Side Chains at the Interface of a HypA Minibinder

A lysine near the end of a target helix stands out in this site, with a charged tip that can pair with an acid and a long hydrocarbon stem that nonpolar groups can rest against. It belongs to the archaeal hydrogenase maturation nickel metallochaperone HypA, here the target of a 72-residue minibinder. All structures and outcomes below are computed, and none is confirmed by experiment.

The target sequence: MHEQIIAQQILKQVEIVEKEKKKKVKSITVEVGDVAHLPLEEMEATLKAMVKYKVIMLAKKAKVQCGCGFVGEPKIIHKGHDSTLFECPKCSLPMPKILDGHDIILKEVTV

The starting binder: GHKIRLEVRMRPEPNPSGNGYSFPISIYIEDPEASEAETREFGRRFAEAMKEQFADDPEAIRSLNEYLAELQ

Structure prediction before any mutation:
């Protein structure tokens, strides 16, 4: 579902690199934020099922800003297939503002 | 191996209609085996190919056109 759609987008990006550089892909590196809409493990499994070359996954720690004054890594309560629930570790306010760690990034292609 | 650094950032956002996701895209490319001019031309071609992939996503198209304009 979401992981398959996003994986297809990543692979099309990799195909563009392979075509334009005229070299076979040896590995890719994909970064997944801790509070991105997809868990890293599901993204990894999907990508590895779709390609034969090496897939390298990187985790990115989330950063949030809470109205109570806290700025830092949230407390992650639950990672589901379509959602990550998190809260401020200081005051337990659910889903504080995300400053970082909600993206999926194709970071590197090795050819 | 030849390492090409791409930071193709995707943040899947639910559409307001609840019908799928929008993908605002930002791109950074660094290739240590290419000249600045070669990298800029590669980035242009990459972004144009991405626009074909995301033809139905207005936010993706807007962000890709912004990137292309900055390469000029």
């Amino acid at each position: 579902m979401h992981e398959q759609i996003i994986a297809q987008q990543i692979l099309k990006q990799v195909e563009i690199v392979e075509k334009e550089k005229k070299k076979k892909v040896k590995s890719i590196t994909v970064e997944v934020g801790d509070v991105a809409h997809l868990p890293l493990e599901e993204m990894e499994a999907t990508l590895k099922a779709m390609v034969k070359y090496k897939v390298i996954m990187l985790a990115k720690k989330a950063k949030v800003q809470c109205g109570c004054g806290f700025v830092g890594e949230p407390k992650i309560i639950h990672k589901g297939h379509d959602s990550t629930l998190f809260e401020c570790p200081k005051c337990s306010l659910p889903m504080p503002k995300i400053l970082d760690g909600h993206d999926i990034i194709l970071k590197e292609v090795t050819v | 191996g030849h390492k090409i650094r791409l930071e193709v950032r995707m943040r899947p956002e639910p559409n307001p209609s609840g019908n799928g996701y929008s993908f605002p895209i930002s791109i950074y490319i660094e290739d240590p085996e290419a000249s600045e001019a070669e990298t800029r031309e590669f980035g242009r071609r990459f972004a144009e190919a991405m626009k074909e992939q995301f033809a139905d996503d207005p936010e993706a198209i807007r962000s890709l056109n912004e990137y292309l304009a900055e390469l000029q």

The binder's first strand pairs with the target strand running from I104 to V111. Its first helix lies along the target helix bearing that lysine, K21. Each mutant is made from the current lead and compared with it, beginning with the starting binder.

What happens with S to N at position 22, in the binder's second strand? Predicted binding is essentially unchanged. Neither serine nor asparagine keeps a lasting contact with the target here, and serine stays.

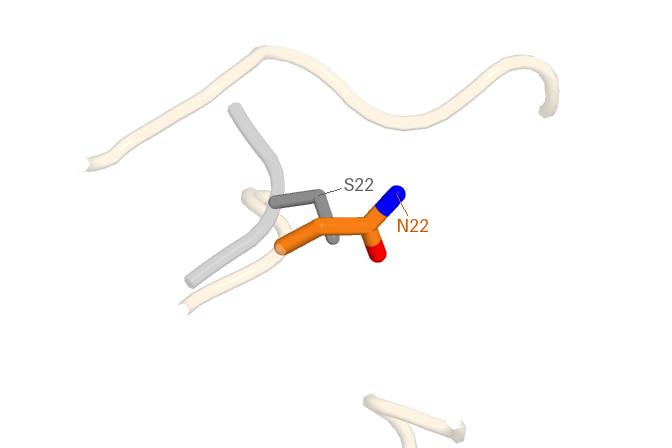
S to N at position 22, with the old side chain gray and the new one orange; target residues, blue in close-ups, are too distant to appear here. Each close-up shows one of several predicted models, with close polar atoms joined by dashes; only those that persist from model to model count as bonds in the text.

What about K to R at position 3, in the first strand? The replacement is predicted to be harmless but brings no gain, so lysine stays. Both long, positive side chains lie against the target's E108 and T110.

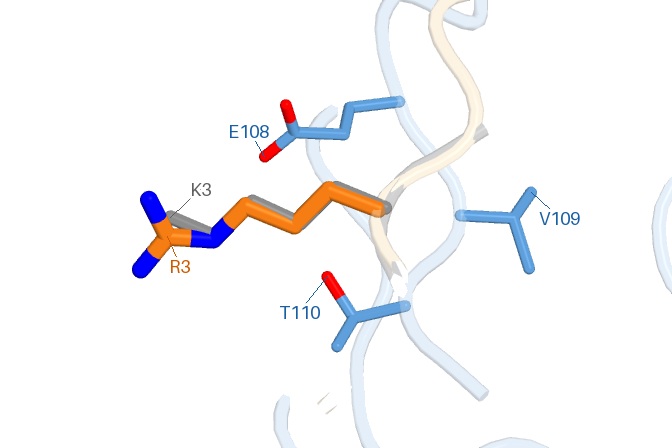
K to R at position 3, beside target E108, V109 and T110.

What comes of combining L to V at position 6, P to Y at position 12 and N to K at position 19? Predicted binding is improved, and this mutant becomes the current lead. In the first strand, valine keeps the backbone hydrogen bond to target K107 and the contact with V17, but gives up leucine's packing against L106 and V109. Where proline touches target I6 and I104, tyrosine reaches H2, I6, H37 and L38 and hydrogen bonds to that H2. Loop position 19 has no stable contact either way. The tyrosine's broad ring and hydroxyl are a plausible source of the gain, but the three replacements cannot be separated.

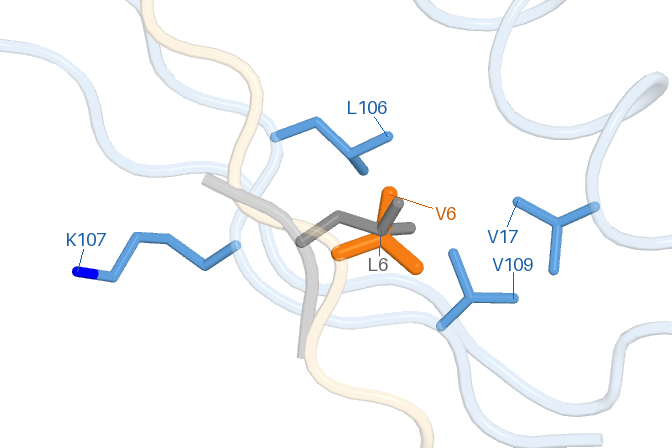
L to V at position 6, with target V17, L106, K107 and V109.

How does S to A at position 26, in the second strand, fare? It is predicted to be helpful and is carried forward. Neither residue holds on to the target, yet elsewhere binder V6 now meets target V109, binder M10 rests against target Q9, and binder S22 hydrogen bonds to that same glutamine. The effect appears indirect, perhaps a shift in how the binder's sheet settles.

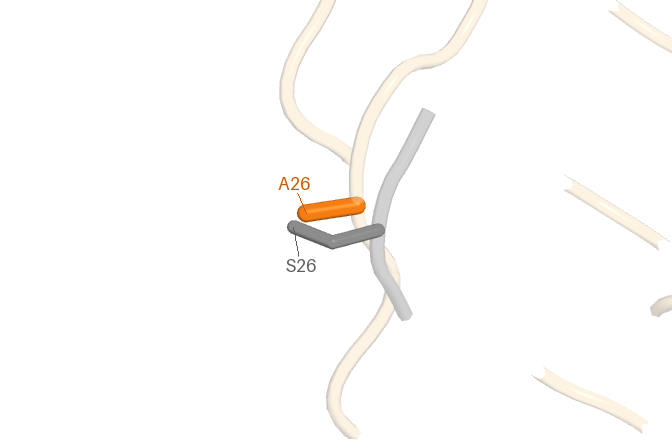
S to A at position 26, with no target residue near enough to show.

What follows from F to E at position 46, in the first helix? Predicted binding is greatly reduced, so phenylalanine stays. Its ring spans Q13, I16 and V17 on the target helix, whereas glutamate reaches only I16. Binder V6 and V8 also lose packing, despite new contacts elsewhere. A carboxylate is costly to remove from water and probably suits this largely nonpolar patch poorly.

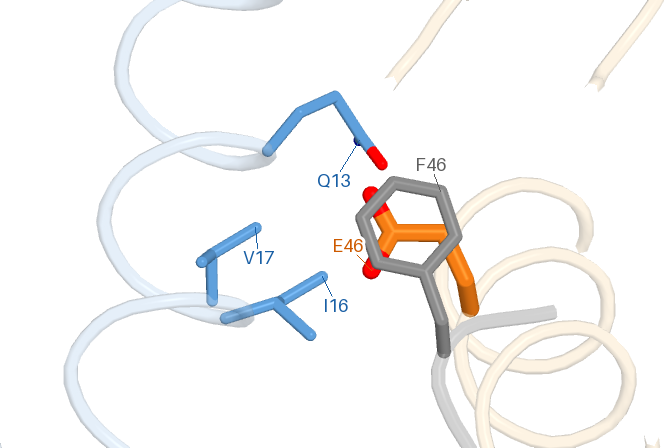
F to E at position 46, facing target Q13, I16 and V17.

Where do H to I at position 2, I to Y at position 4 and Y to S at position 12 take the design? Together they are predicted to be very harmful, and none is kept. Positions 2 and 4 retain their backbone hydrogen bonds. Isoleucine loses histidine's packing against target V111, while the new tyrosine adds target V17 and V111 to the existing contact with K21. At position 12, serine only grazes target I6 and H37 and has no hydrogen bond to target H2. Losing the ring there may be the main cost, though this mutant does not isolate it.

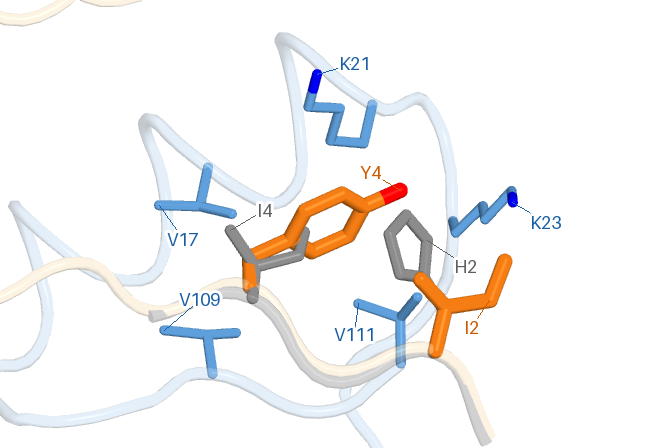
I to Y at position 4 and H to I at position 2, among target V17, K21, K23, V109 and V111.

And if the replacements are E to Y at position 7, V to L at position 8 and F to H at position 42? Predicted binding is sharply reduced, and the current lead stands. Tyrosine trades the salt bridge with target K107 for contact with I105. Leucine keeps the backbone bond to target L106 but no longer nestles against it. In the helix, histidine touches target V17 and E20 but misses K21, and nearby binder F46 loses target I16 and V17. Both strand and helix are disturbed, so no single replacement can be blamed.

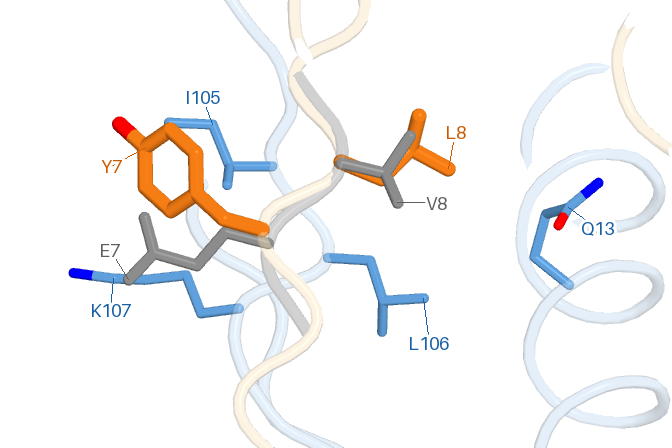
V to L at position 8 and E to Y at position 7, with target Q13, I105, L106 and K107.

What does R to P at position 5 do? It is predicted to be very harmful and is dropped. Arginine only brushes target K107, and proline only brushes K107 and E108, so the likely cause lies in the backbone. Proline lacks an amide hydrogen and fits poorly within a paired strand. In keeping with that reading, binder V6, V8 and R11 lose packing against target V109, L106 and D103, respectively.

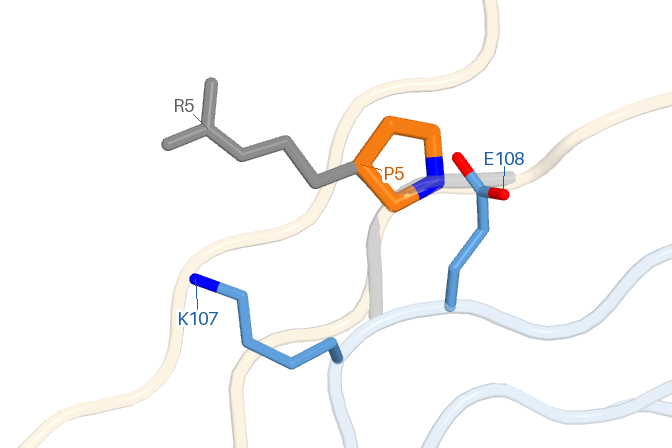
R to P at position 5, near target K107 and E108.

How about H to L at position 2, M to V at position 10 and R to Y at position 11? This mutant is set aside, with predicted binding greatly reduced. Leucine leaves target V111 for V17 and K21, valine meets target H37 in place of Q9, and the backbone bonds to target V111 and I104 both disappear. Tyrosine stays against target H102 but cannot reproduce arginine's salt bridge with D103. The strand seems to slip at both ends, though which replacement starts this is unclear.

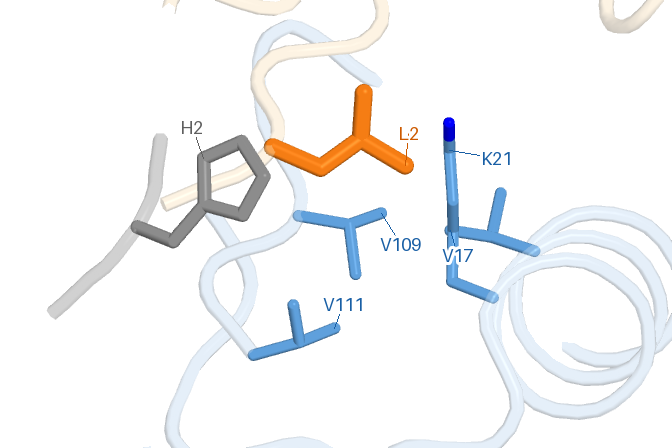
H to L at position 2, with the old binder overlaid on the new pose, near target V17, K21, V109 and V111.

Does K to Q at position 3 alter the picture? Predicted binding is about unchanged, as is the case for arginine, and the current lead stays. Neutral glutamine still lies against target E108 and T110, suggesting that a positive charge is dispensable here.

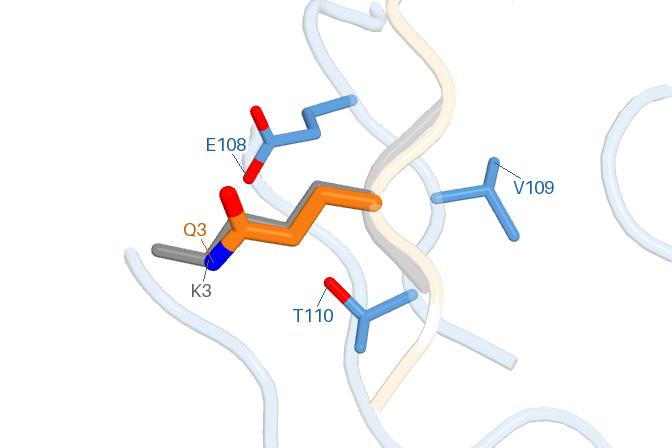
K to Q at position 3, alongside target E108, V109 and T110.

And K to L at position 3? Leucine is also predicted to be harmless, without being adopted. It keeps the contact with target E108 and lets go of T110, apparently at little cost.

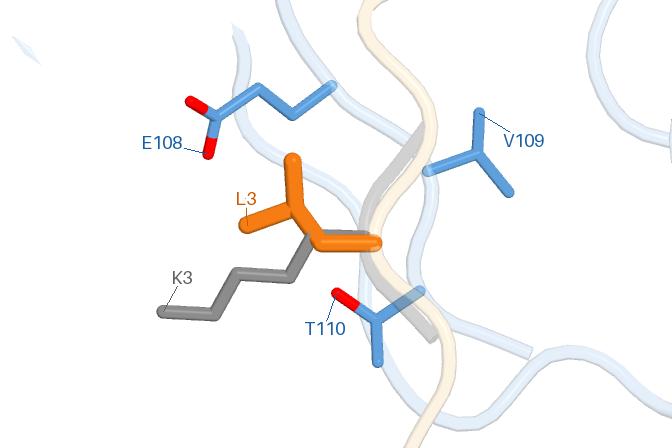
K to L at position 3, opposite target E108, V109 and T110.

What should we expect from D to Y at position 31, in a binder loop? Predicted binding is strongly reduced, so aspartate remains. It forms a salt bridge with target K21, whereas tyrosine offers that lysine a hydrogen bond and a ring to lean on. Binder H2 also loses packing against target V111, and binder V6 against V17 and V109. The charge pair may anchor this end of the interface, or the larger ring may displace its neighbours.

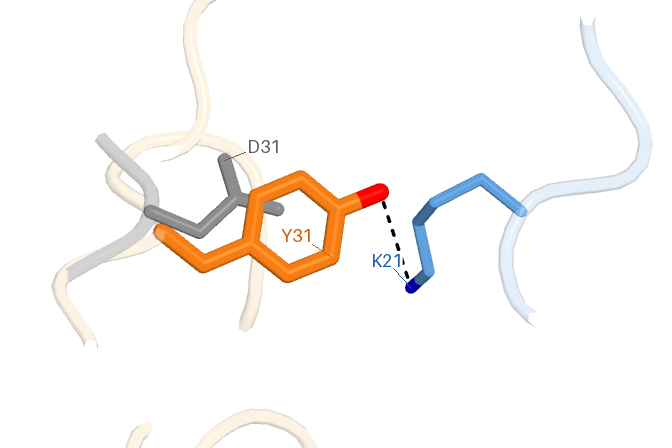
D to Y at position 31, next to target K21.

How does K to Y at position 3 compare? It is predicted to be harmful, though less severely, and is not kept. Tyrosine touches target E108 and loses T110, but so does leucine, so that loss alone is no explanation. Further along, binder V6, V8 and M10 lose packing against target V109, L106 and Q9. Perhaps the rigid ring unsettles the strand where more flexible side chains adapt.

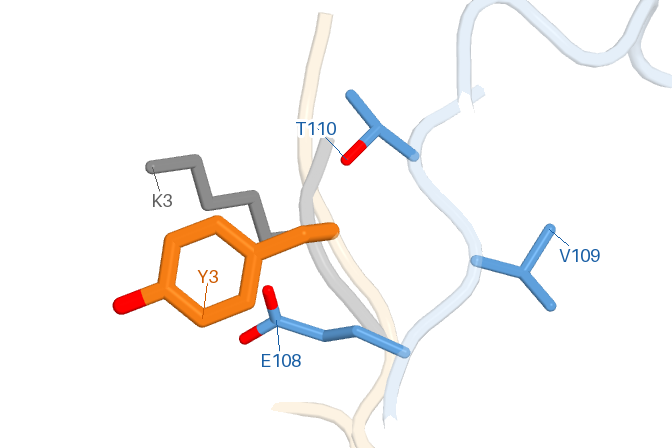
K to Y at position 3, with target E108, V109 and T110.

What results when K to R at position 3 comes with E to R at position 7 and R to M at position 45? Predicted binding is greatly reduced, and the set is discarded. Arginine at position 3 gains a salt bridge with target E108. However, position 7 loses its bridge to target K107 and now sets one positive charge beside another, while methionine touches target E20 without pairing with its charge. Since the position 3 replacement alone is tolerated in the starting binder, suspicion falls on the other two.

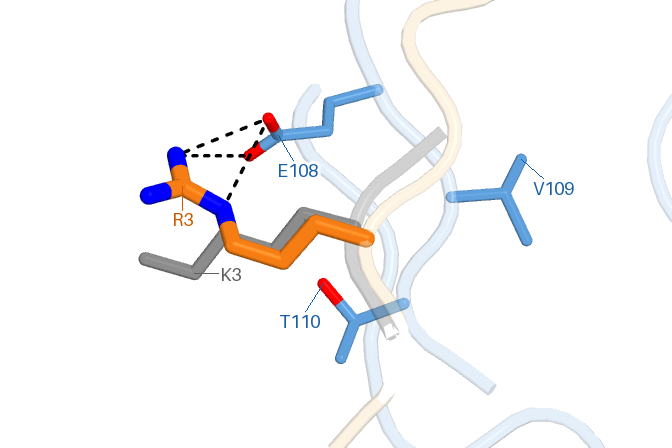
K to R at position 3, shown against target E108, V109 and T110.

What, then, of E to Q at position 7? Predicted binding is roughly unchanged, and glutamate is retained. Glutamine stays against target K107 without a salt bridge, so that bridge looks dispensable. The previous mutant more likely suffers from charge repulsion, the loss of binder R45, or both. Notice that binder V6 and V8 lose packing against target V109 and L106 here too, so those recurring losses cannot alone explain the earlier setbacks.

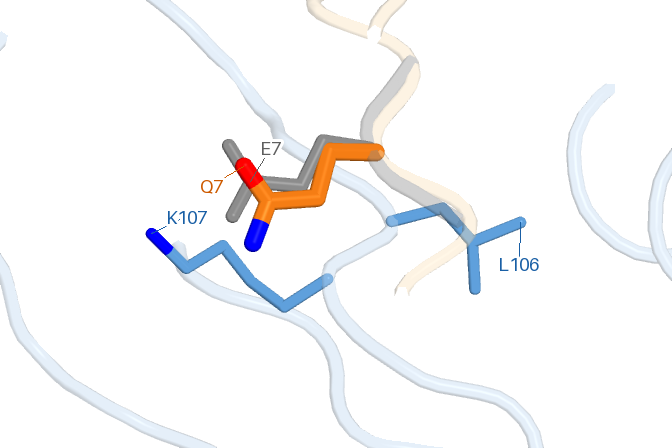
E to Q at position 7, beside target L106 and K107.

What is the effect of S to N at position 63, in the second helix? Predicted binding is improved, and asparagine joins the current lead. Neither residue has a persistent contact with the target. Binder Y12 gains contact with target L38, but that also occurs in mutants with no benefit, so the contacts leave this result unexplained.

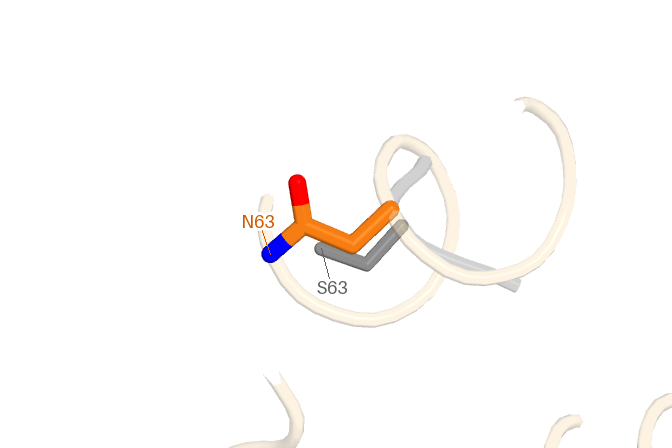
S to N at position 63, with no target residue within drawing range.

How does K to R at position 3 behave in this new setting? Once more it is predicted to be harmless, with no advantage over lysine, which stays. Both rest against target E108 and T110.

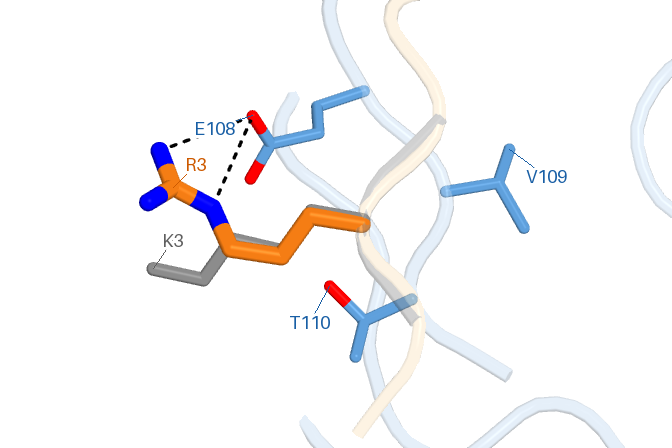
K to R at position 3, near target E108, V109 and T110.

The best design overall carries L to V at position 6, P to Y at position 12, N to K at position 19, S to A at position 26 and S to N at position 63. Its predicted binding is greatly improved over the start, and its interface is modelled with confidence.

Its sequence: GHKIRVEVRMRYEPNPSGKGYSFPIAIYIEDPEASEAETREFGRRFAEAMKEQFADDPEAIRNLNEYLAELQ

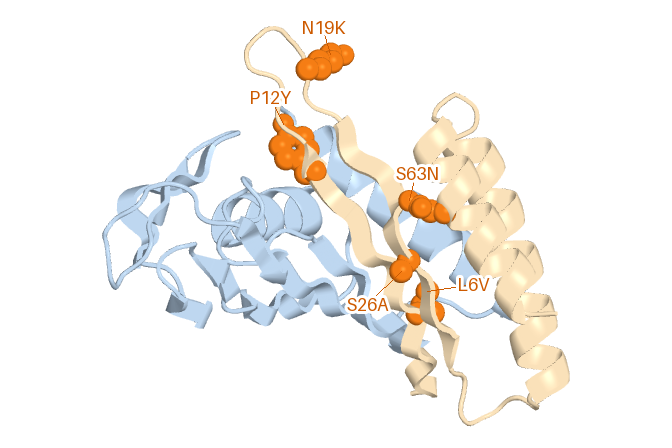
The whole final complex, with the target pale blue, the binder pale orange and side chains that differ from the start as orange spheres.

So what does this target want from a binder? The predictions favor an unbroken strand whose positions 2, 4, 6, 8 and 10 make backbone hydrogen bonds to target V111, V109, K107, L106 and I104. Histidine sits at position 2, followed by nonpolar isoleucine, valine, valine and methionine at the others. Arginines at 9 and 11 pair with target D103, the former also with D100. Tyrosine at 12 spreads over target H2, I6, H37, L38 and D82, although its contribution is never tested alone.

Along the target helix, the favored design places phenylalanines at 42 and 46 over the patch around target V17, with the clearest evidence for 46. Complementary charges flank them, binder D31 for target K21 and binder R45 for target E20. Binder position 3 accepts lysine, arginine, glutamine or leucine, and position 7 accepts glutamate or glutamine. Alanine at 26 and asparagine at 63 are predicted to help without steady contacts of their own.

The predictions argue against proline in the middle of the pairing strand, an acid at 46 and tyrosine at 3 or 31. On the weaker evidence of combined replacements, they also discourage shrinking the side chain at 12, removing the arginine at 11 or 45, and placing a positive charge at 7 against target K107.